Substitutions in a nanobody against an Mrr-like N-terminal domain

The target is a bacterial restriction system protein Mrr-like N-terminal domain-containing protein.

Target sequence: MTRYDLPDILYKAIKDMGGQTNIIDVCKYVWEKYKTDLQHSGDLFYSWQYDIRWAATELRKSGRMKAAEISPRGIWEIV

Starting nanobody, numbered sequentially rather than by an antibody scheme: DVQLVESGGGLVQPGGSLRLSCAASESLSNFVLVAWYRQGPGEQRELVAVIAYDGTTKYADSVKGRFTISRDNAKNMVYLLMSNLRPEDTAVYYCNRPDGDPWGQGTQVTVSS

Folding the sequences together gives this model.
Amino acid sequence: MTRYDLPDILYKAIKDMGGQTNIIDVCKYVWEKYKTDLQHSGDLFYSWQYDIRWAATELRKSGRMKAAEISPRGIWEIV
Amino acid sequence: DVQLVESGGGLVQPGGSLRLSCAASESLSNFVLVAWYRQGPGEQRELVAVIAYDGTTKYADSVKGRFTISRDNAKNMVYLLMSNLRPEDTAVYYCNRPDGDPWGQGTQVTVSS
Repeated sequence: MTRYDLPDILYKAIKDMGGQTNIIDVCKYVWEKYKTDLQHSGDLFYSWQYDIRWAATELRKSGRMKAAEISPRGIWEIV
Repeated sequence: DVQLVESGGGLVQPGGSLRLSCAASESLSNFVLVAWYRQGPGEQRELVAVIAYDGTTKYADSVKGRFTISRDNAKNMVYLLMSNLRPEDTAVYYCNRPDGDPWGQGTQVTVSS
């Protein structure tokens, strides 16, 4: 598992939570579903919570996630 | 805005034990991973141990079998129990999220006869 897997994982996490959620719940979702993979992913095990923010930026660039200024503060929303 | 404050450092003899504490300013349940790091004189900061909110742990090879990380969600505390201490464990110890910035002041552990 690498950081480049995180955009699709993030999209699915938000979708599974009804199309919008907060960063804390995303991080818990990713841990609960992927902790075994993360434990075998080298440096990503330590950096993935930071890298998930990068993944949000990538989803916004590709139009799959709403821009930060459109969403309520602290809320991540898919398009 | 979230602060993690380290305490419990001190001077101990080789073979001794010490428990470090990490107090969170917010609910510890907001932290998936919390870690202890250390930085010895003239060295880079290195990971020592990690604990997830579900109790999953990971240790650096240099401390396996000697150090135990634990978590008390009711008290918003993370602990590092250090046993069978060696001079090479001498360092400033830091508690943080693995991706966290800024670092706290840390707590000095000195292992010397």

Every structure and effect described here comes from comparing computer-predicted interfaces, not from measurement.

1. What does Ala52Val/Lys58Phe, in the binder's CDR2, do to the starting design? Prediction: It ranks lower, and the start remains the reference, the best design so far. Ala52 rests against target Trp31 and Lys58 against target Phe45. The variant cannot be placed reliably on the target, so it is unclear which substitution is responsible.

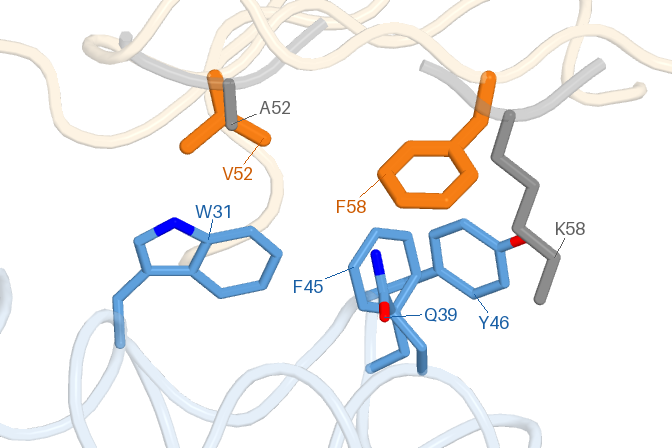
Ala52Val/Lys58Phe near target Trp31, Phe45 and Tyr46, with old side chains gray, new ones orange and target residues blue. Only one of the repeated predictions is pictured each time, with dashes for its possible hydrogen bonds; a bond that most other predictions lack is treated as absent in the text.

2. How does Leu33Ile/Asp99Leu, spanning CDR1 and CDR3, compare? Prediction: The pair is expected to hurt and is dropped. In the reference, binder Leu33 touches target Trp31 and binder Asp99 touches target Tyr50. The variant's placement is too uncertain to show what replaces those contacts.

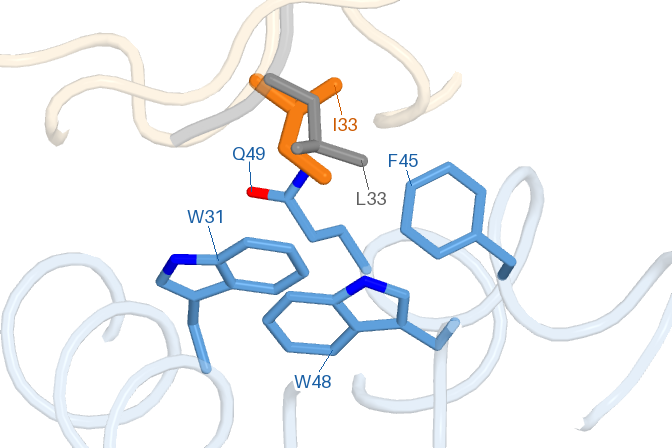
Leu33Ile beside target Trp31, Phe45, Trp48 and Gln49.

3. What follows from Asn30Asp/Thr56Ile, in CDR1 and CDR2? Prediction: The modelled interface improves, and this becomes the reference. Binder Asp30 keeps the contact with target Ile24 and adds a salt bridge to target Lys28. Binder Ile56 still lies against target Trp31 and now also reaches target Gln39. Charge pairing and a larger nonpolar surface could each contribute, but the trial does not separate them.

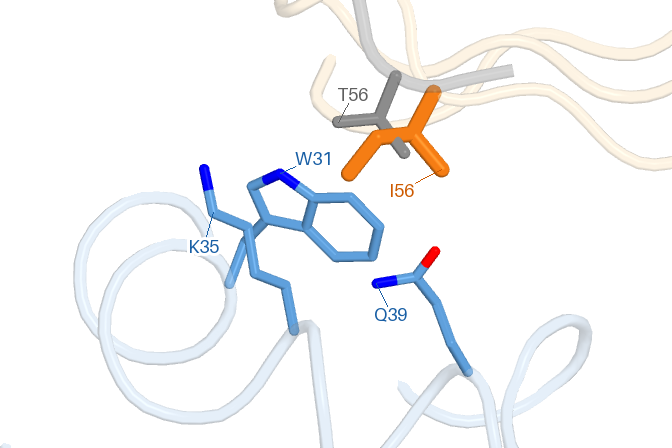
Thr56Ile beside target Trp31, Lys35 and Gln39.

4. What is the effect of Asp54Glu/Asp99Lys, in CDR2 and CDR3? Prediction: Predicted affinity is lower, so the reference stands. Binder Glu54 reproduces the aspartate's contacts, including a hydrogen bond to target Trp31 and a salt bridge to target Lys35. Binder Asp99, which in the reference touches target Gln49 and pairs with target Arg53, gives way to a lysine lying against target Ser47 and Tyr50. The salt bridge from binder Asp30 also disappears. A positive charge near the arginine is a plausible cause, though not an isolated one.

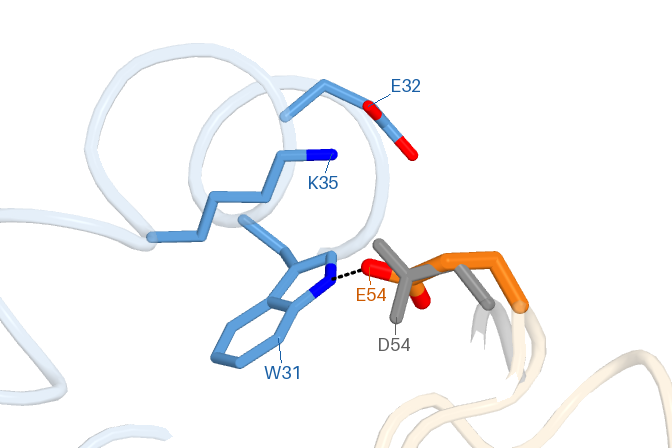
Asp54Glu beside target Trp31, Glu32 and Lys35.

5. What happens with Pro98Met in CDR3? Prediction: It ranks higher and is carried forward. The proline only grazes target Tyr46, Gln49 and Tyr50, whereas methionine settles against Tyr46. Its binder neighbours Arg97 and Asp99 gain backbone hydrogen bonds to target Gln49 and Arg53, respectively, although binder Ser29 loses one to target Lys28. A flexible nonpolar side chain probably fits the aromatic ring better, and removing proline may let the loop adjust.

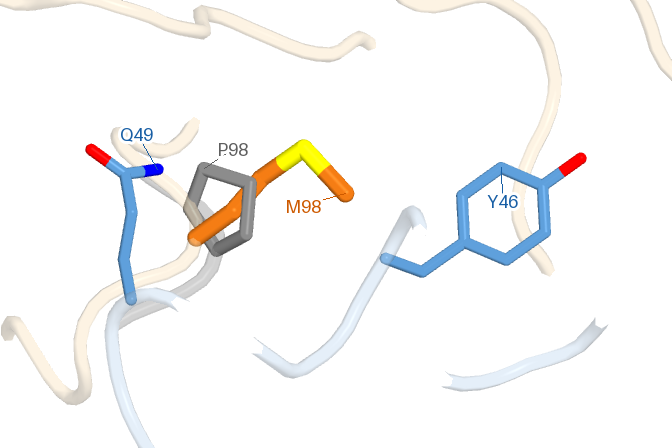
Pro98Met beside target Tyr46 and Gln49.

6. How does Tyr53Arg/Gly100Asp, in CDR2 and CDR3, fare? Prediction: The modelled interface deteriorates sharply, and neither is kept. Binder Tyr53 lies against target Lys28, Trp31 and Glu32, hydrogen bonding to the last. Arginine retains only the Lys28 contact, bringing two positive charges together, which may explain the loss. Binder Gly100 skims target Tyr50, while Asp100 finds no consistent partner.

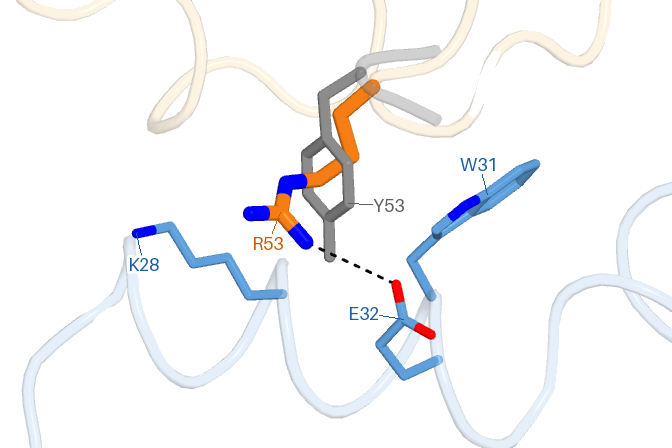
Tyr53Arg beside target Lys28, Trp31 and Glu32.

7. And Tyr53Ile, at the same CDR2 position? Prediction: It ranks about level, and the reference is unchanged. Isoleucine only brushes target Lys28 and Trp31 and loses the hydrogen bond to target Glu32. Elsewhere, binder Ser29 and Lys58 gain hydrogen bonds, and binder Asp99 loses its salt bridge. The tyrosine's contacts therefore seem dispensable, or at least easily offset.

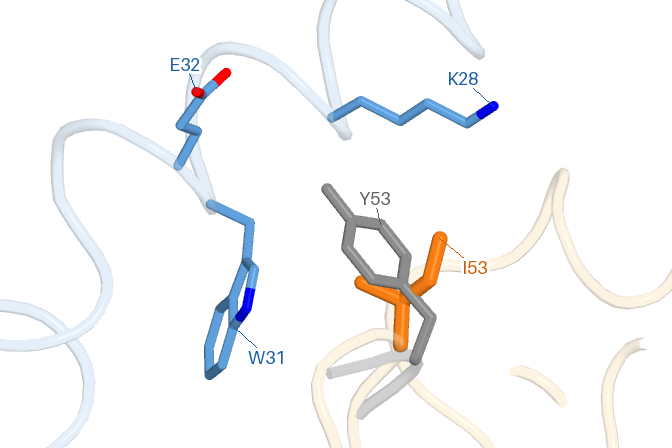
Tyr53Ile beside target Lys28, Trp31 and Glu32.

8. What does Ala52Asn/Tyr53Asp do to CDR2? Prediction: It ranks far lower and is discarded. Both original binder residues contact target Trp31, and the variant yields no dependable arrangement of the complex. Polar groups may suit that ring poorly, and Asp53 could clash in charge with target Glu32, but both ideas are conjecture.

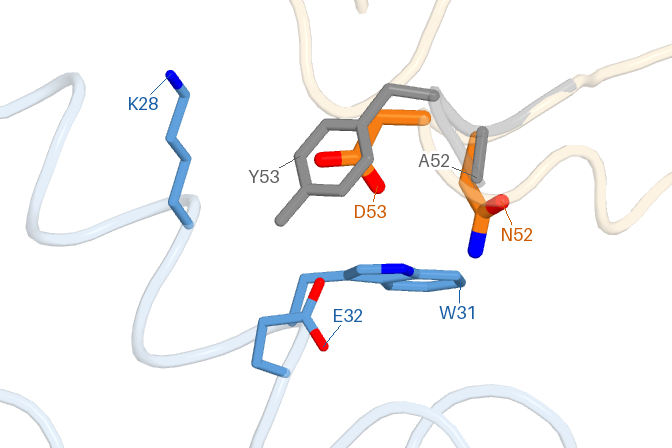
Ala52Asn/Tyr53Asp, laid onto the earlier design's pose, near target Lys28, Trp31 and Glu32.

9. What comes of Ala52Tyr/Asp99Lys, in CDR2 and CDR3? Prediction: Predicted affinity is much lower, so the reference holds. Binder Tyr52 keeps the contact with target Trp31, adds target Phe45, and hydrogen bonds to the Phe45 backbone and to target Trp48. However, binder Lys99 exchanges target Gln49 and Arg53 for Ser47. Binder Val32 leaves target Cys27 and Lys28, and binder Asp30 loses its salt bridge. The large ring may displace CDR1, though the lysine could equally be at fault.

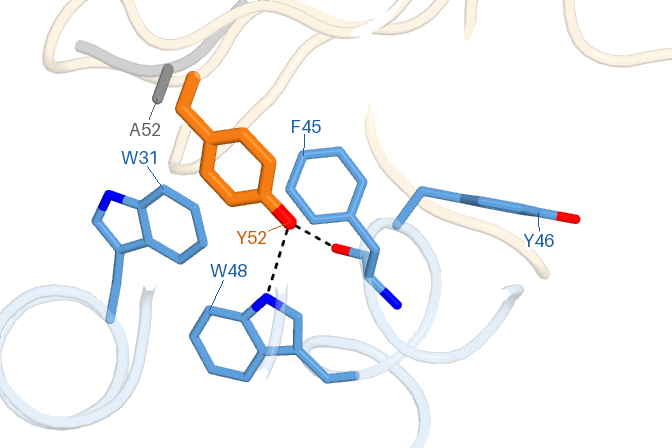
Ala52Tyr beside target Trp31, Phe45, Tyr46 and Trp48.

10. How does Val32Gln/Met98Gln, in CDR1 and CDR3, compare? Prediction: It is expected to hurt badly and is not adopted. Binder Val32 nestles among target Cys27, Lys28, Trp31 and Trp48, and binder Met98 covers target Tyr46. No trustworthy model of the variant complex emerges. Amides are costly to bury without hydrogen bond partners, which could matter at either site.

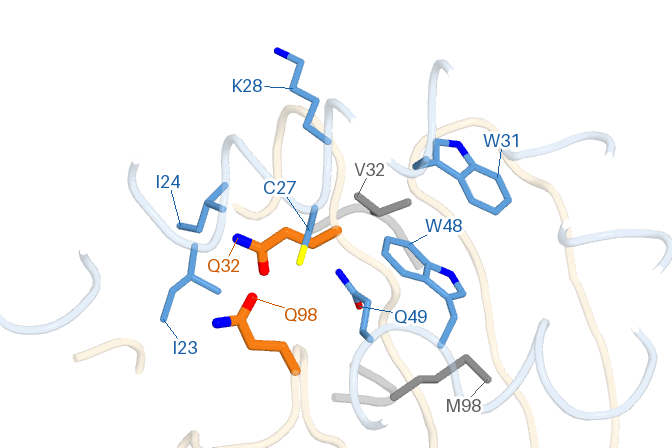
Val32Gln/Met98Gln with target residues including Cys27, Lys28, Trp31, Trp48 and Gln49.

11. What does Val50Thr do in CDR2? Prediction: The modelled interface deteriorates, and valine stays. Binder Val50 sits against target Phe45 and Tyr46, which threonine hardly reaches. Since the two side chains have nearly the same shape, the likely problem is a hydroxyl replacing a methyl beside aromatic rings.

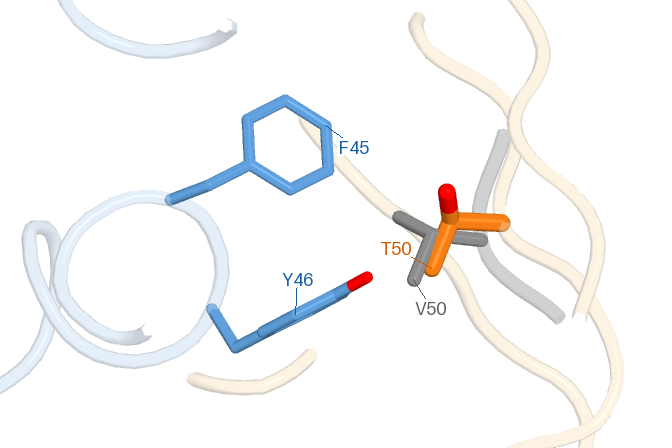
Val50Thr beside target Phe45 and Tyr46.

12. What about Val50Gln? Prediction: This ranks far below the reference and is dropped. The model no longer settles on how the proteins meet, so the new contacts are unknown. Together with the threonine result, this suggests that target Phe45 and Tyr46 favor a nonpolar neighbour here, and glutamine's length may add to the penalty.

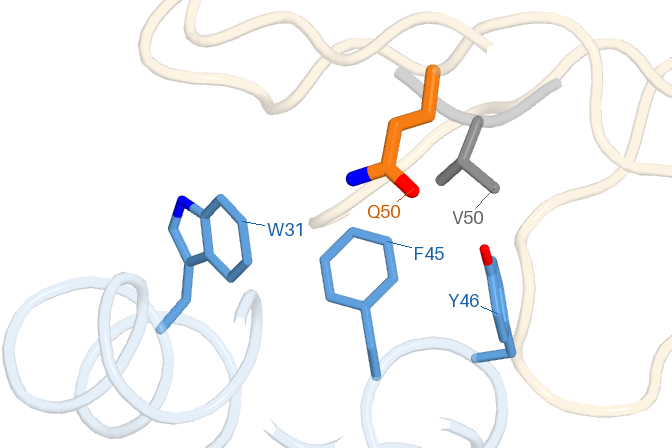
Val50Gln beside target Trp31, Phe45 and Tyr46.

13. What is the effect of Asp30Ser/Leu33Ile/Tyr53Arg, across CDR1 and CDR2? Prediction: Predicted affinity is much lower, and none is kept. Binder Ser30 cannot form the aspartate's salt bridge to target Lys28, and Arg53 could again repel that lysine. Binder Leu33, which touches target Trp31 and Trp48, changes shape as well. With the variant's position uncertain, no single cause can be assigned.

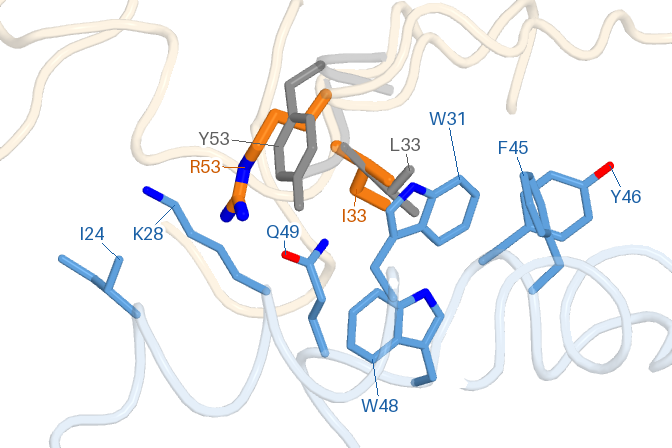
Leu33Ile/Tyr53Arg, laid onto the earlier design's pose, near target Lys28, Trp31, Phe45 and Trp48.

14. How does Ser29Tyr/Leu33Val, within CDR1, fare? Prediction: It ranks far lower, leaving the reference in place. Binder Tyr29 makes a backbone hydrogen bond to target Lys28, which the serine only grazes in the reference. Binder Val33 loses leucine's contacts with target Trp31 and Trp48 and merely skims target Gln49. The shorter side chain may leave a gap beside the tryptophans.

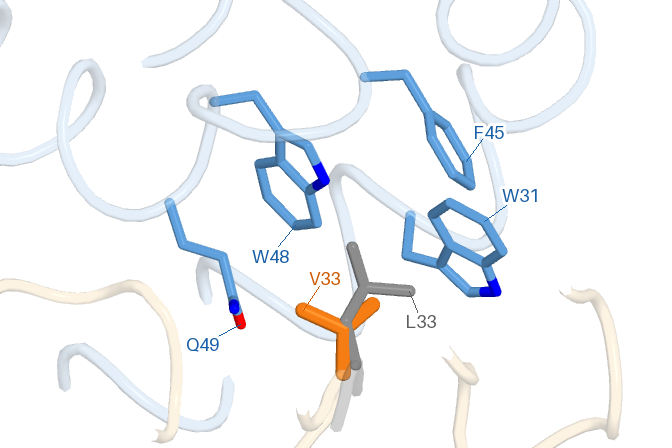
Leu33Val beside target Trp31, Phe45, Trp48 and Gln49.

15. What does Leu33Ile do alone? Prediction: The modelled interface deteriorates greatly, and the substitution is discarded. Isoleucine makes only glancing contact with target Trp31, Phe45, Trp48 and Gln49, and binder Met98 loses its hold on target Tyr46. Leucine and isoleucine are equal in size, so shape appears decisive. Branching next to the backbone, as in valine too, probably keeps the side chain from reaching the rings. This substitution could account for the losses in trials 2 and 13.

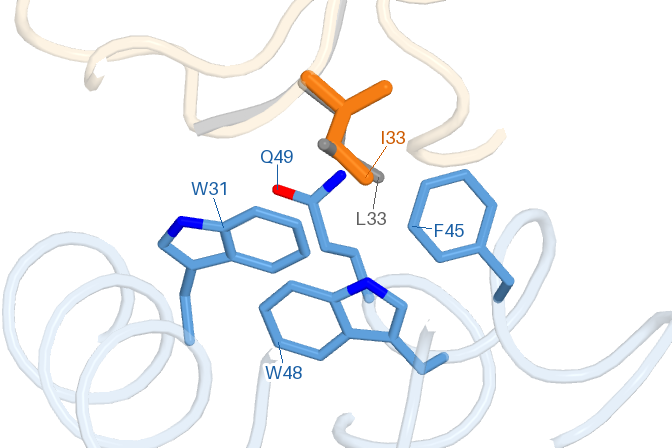
Leu33Ile beside target Trp31, Phe45, Trp48 and Gln49.

16. What follows from Leu33Phe/Tyr53Ile/Asp99Ala, one in each CDR? Prediction: Predicted affinity is higher, and all three enter the reference. Binder Phe33 contacts target Trp31 and Trp48 and adds Phe45, while binder Val50 loses touch with target Phe45 and Tyr46. Binder Ile53 rests on target Lys28. Binder Ala99 keeps the contact with target Gln49 but gives up the bonds to target Arg53. Tyr53Ile was neutral alone, and a ring among aromatic residues is an appealing explanation, but the effects of Phe33 and Ala99 are not separated.

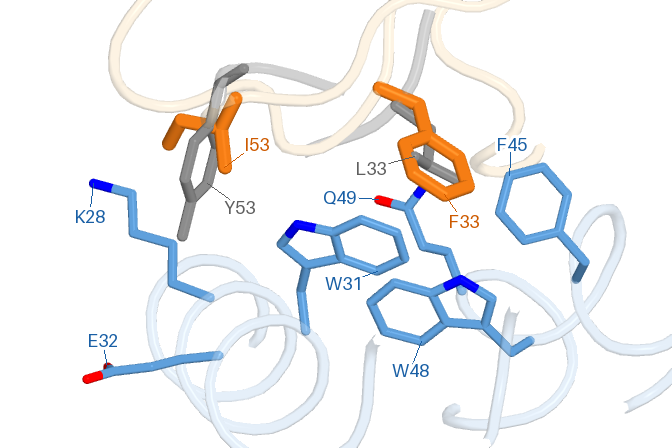
Leu33Phe/Tyr53Ile near target Lys28, Trp31, Phe45 and Trp48.

17. What happens with Met98Tyr in CDR3? Prediction: It is expected to hurt considerably, so methionine remains. Binder Met98 lies against target Tyr46 and makes a backbone hydrogen bond to target Gln49. Tyrosine instead contacts Gln49 and hydrogen bonds to target Arg53, leaving Tyr46. Binder Arg97 and Lys58 also lose their hydrogen bonds. The rigid ring apparently cannot occupy the methionine's place.

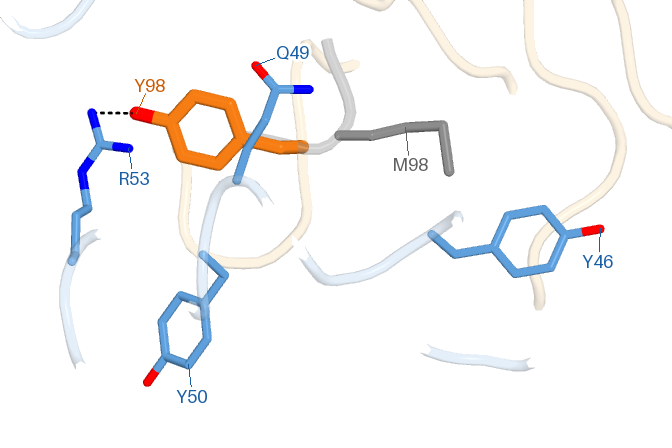
Met98Tyr beside target Tyr46, Gln49, Tyr50 and Arg53.

18. How does Ser29Lys/Val50Ile/Lys58Met, in CDR1 and CDR2, compare? Prediction: The ranking is essentially unchanged, and the reference is retained. Binder Ile50 restores contact with target Phe45 and Tyr46. Binder Met58 keeps Phe45 but loses the lysine's contact and hydrogen bond with Tyr46, and binder Lys29 lacks the serine's backbone hydrogen bond to target Lys28. Gains and losses may cancel.

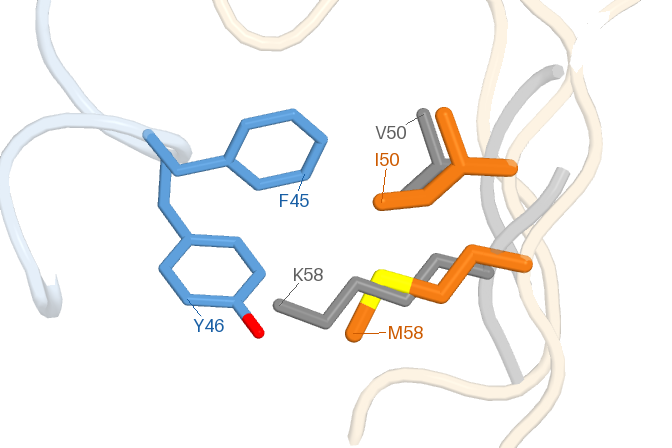
Val50Ile/Lys58Met beside target Phe45 and Tyr46.

The best design overall comes from trial 16 and carries Asn30Asp/Leu33Phe/Tyr53Ile/Thr56Ile/Pro98Met/Asp99Ala. It ranks far higher than the start, and its interface is predicted with confidence.

Final sequence: DVQLVESGGGLVQPGGSLRLSCAASESLSDFVFVAWYRQGPGEQRELVAVIAIDGITKYADSVKGRFTISRDNAKNMVYLLMSNLRPEDTAVYYCNRMAGDPWGQGTQVTVSS

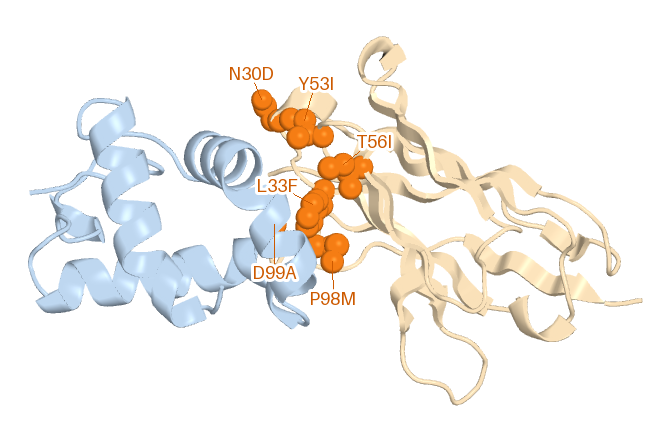
The whole final complex, with the target pale blue, the binder pale orange and side chains that differ from the start as orange spheres.

The predictions favor a binder that covers the target's helical aromatic patch of Trp31, Phe45, Tyr46 and Trp48 with well-fitting nonpolar side chains. Binder position 33 suits phenylalanine or leucine, and position 98 suits methionine against target Tyr46. Binder Val32, Ala52 and Ile56 surround target Trp31, while position 50 accepts valine or isoleucine and Lys58 meets target Phe45 and Tyr46. Around this core, binder Asp30 and Asp54 pair with target Lys28 and Lys35. Binder position 53 tolerates tyrosine or isoleucine, and position 99 can do without its salt bridge.

The clearest things to avoid, each tested alone, are isoleucine at binder position 33, polar side chains at 50 and tyrosine at 98. Valine at 33, glutamine at 32 or 98, larger residues at 52, charges at 53 and lysine at 99 appear only in lower-ranking combinations, so they are suspect with less certainty.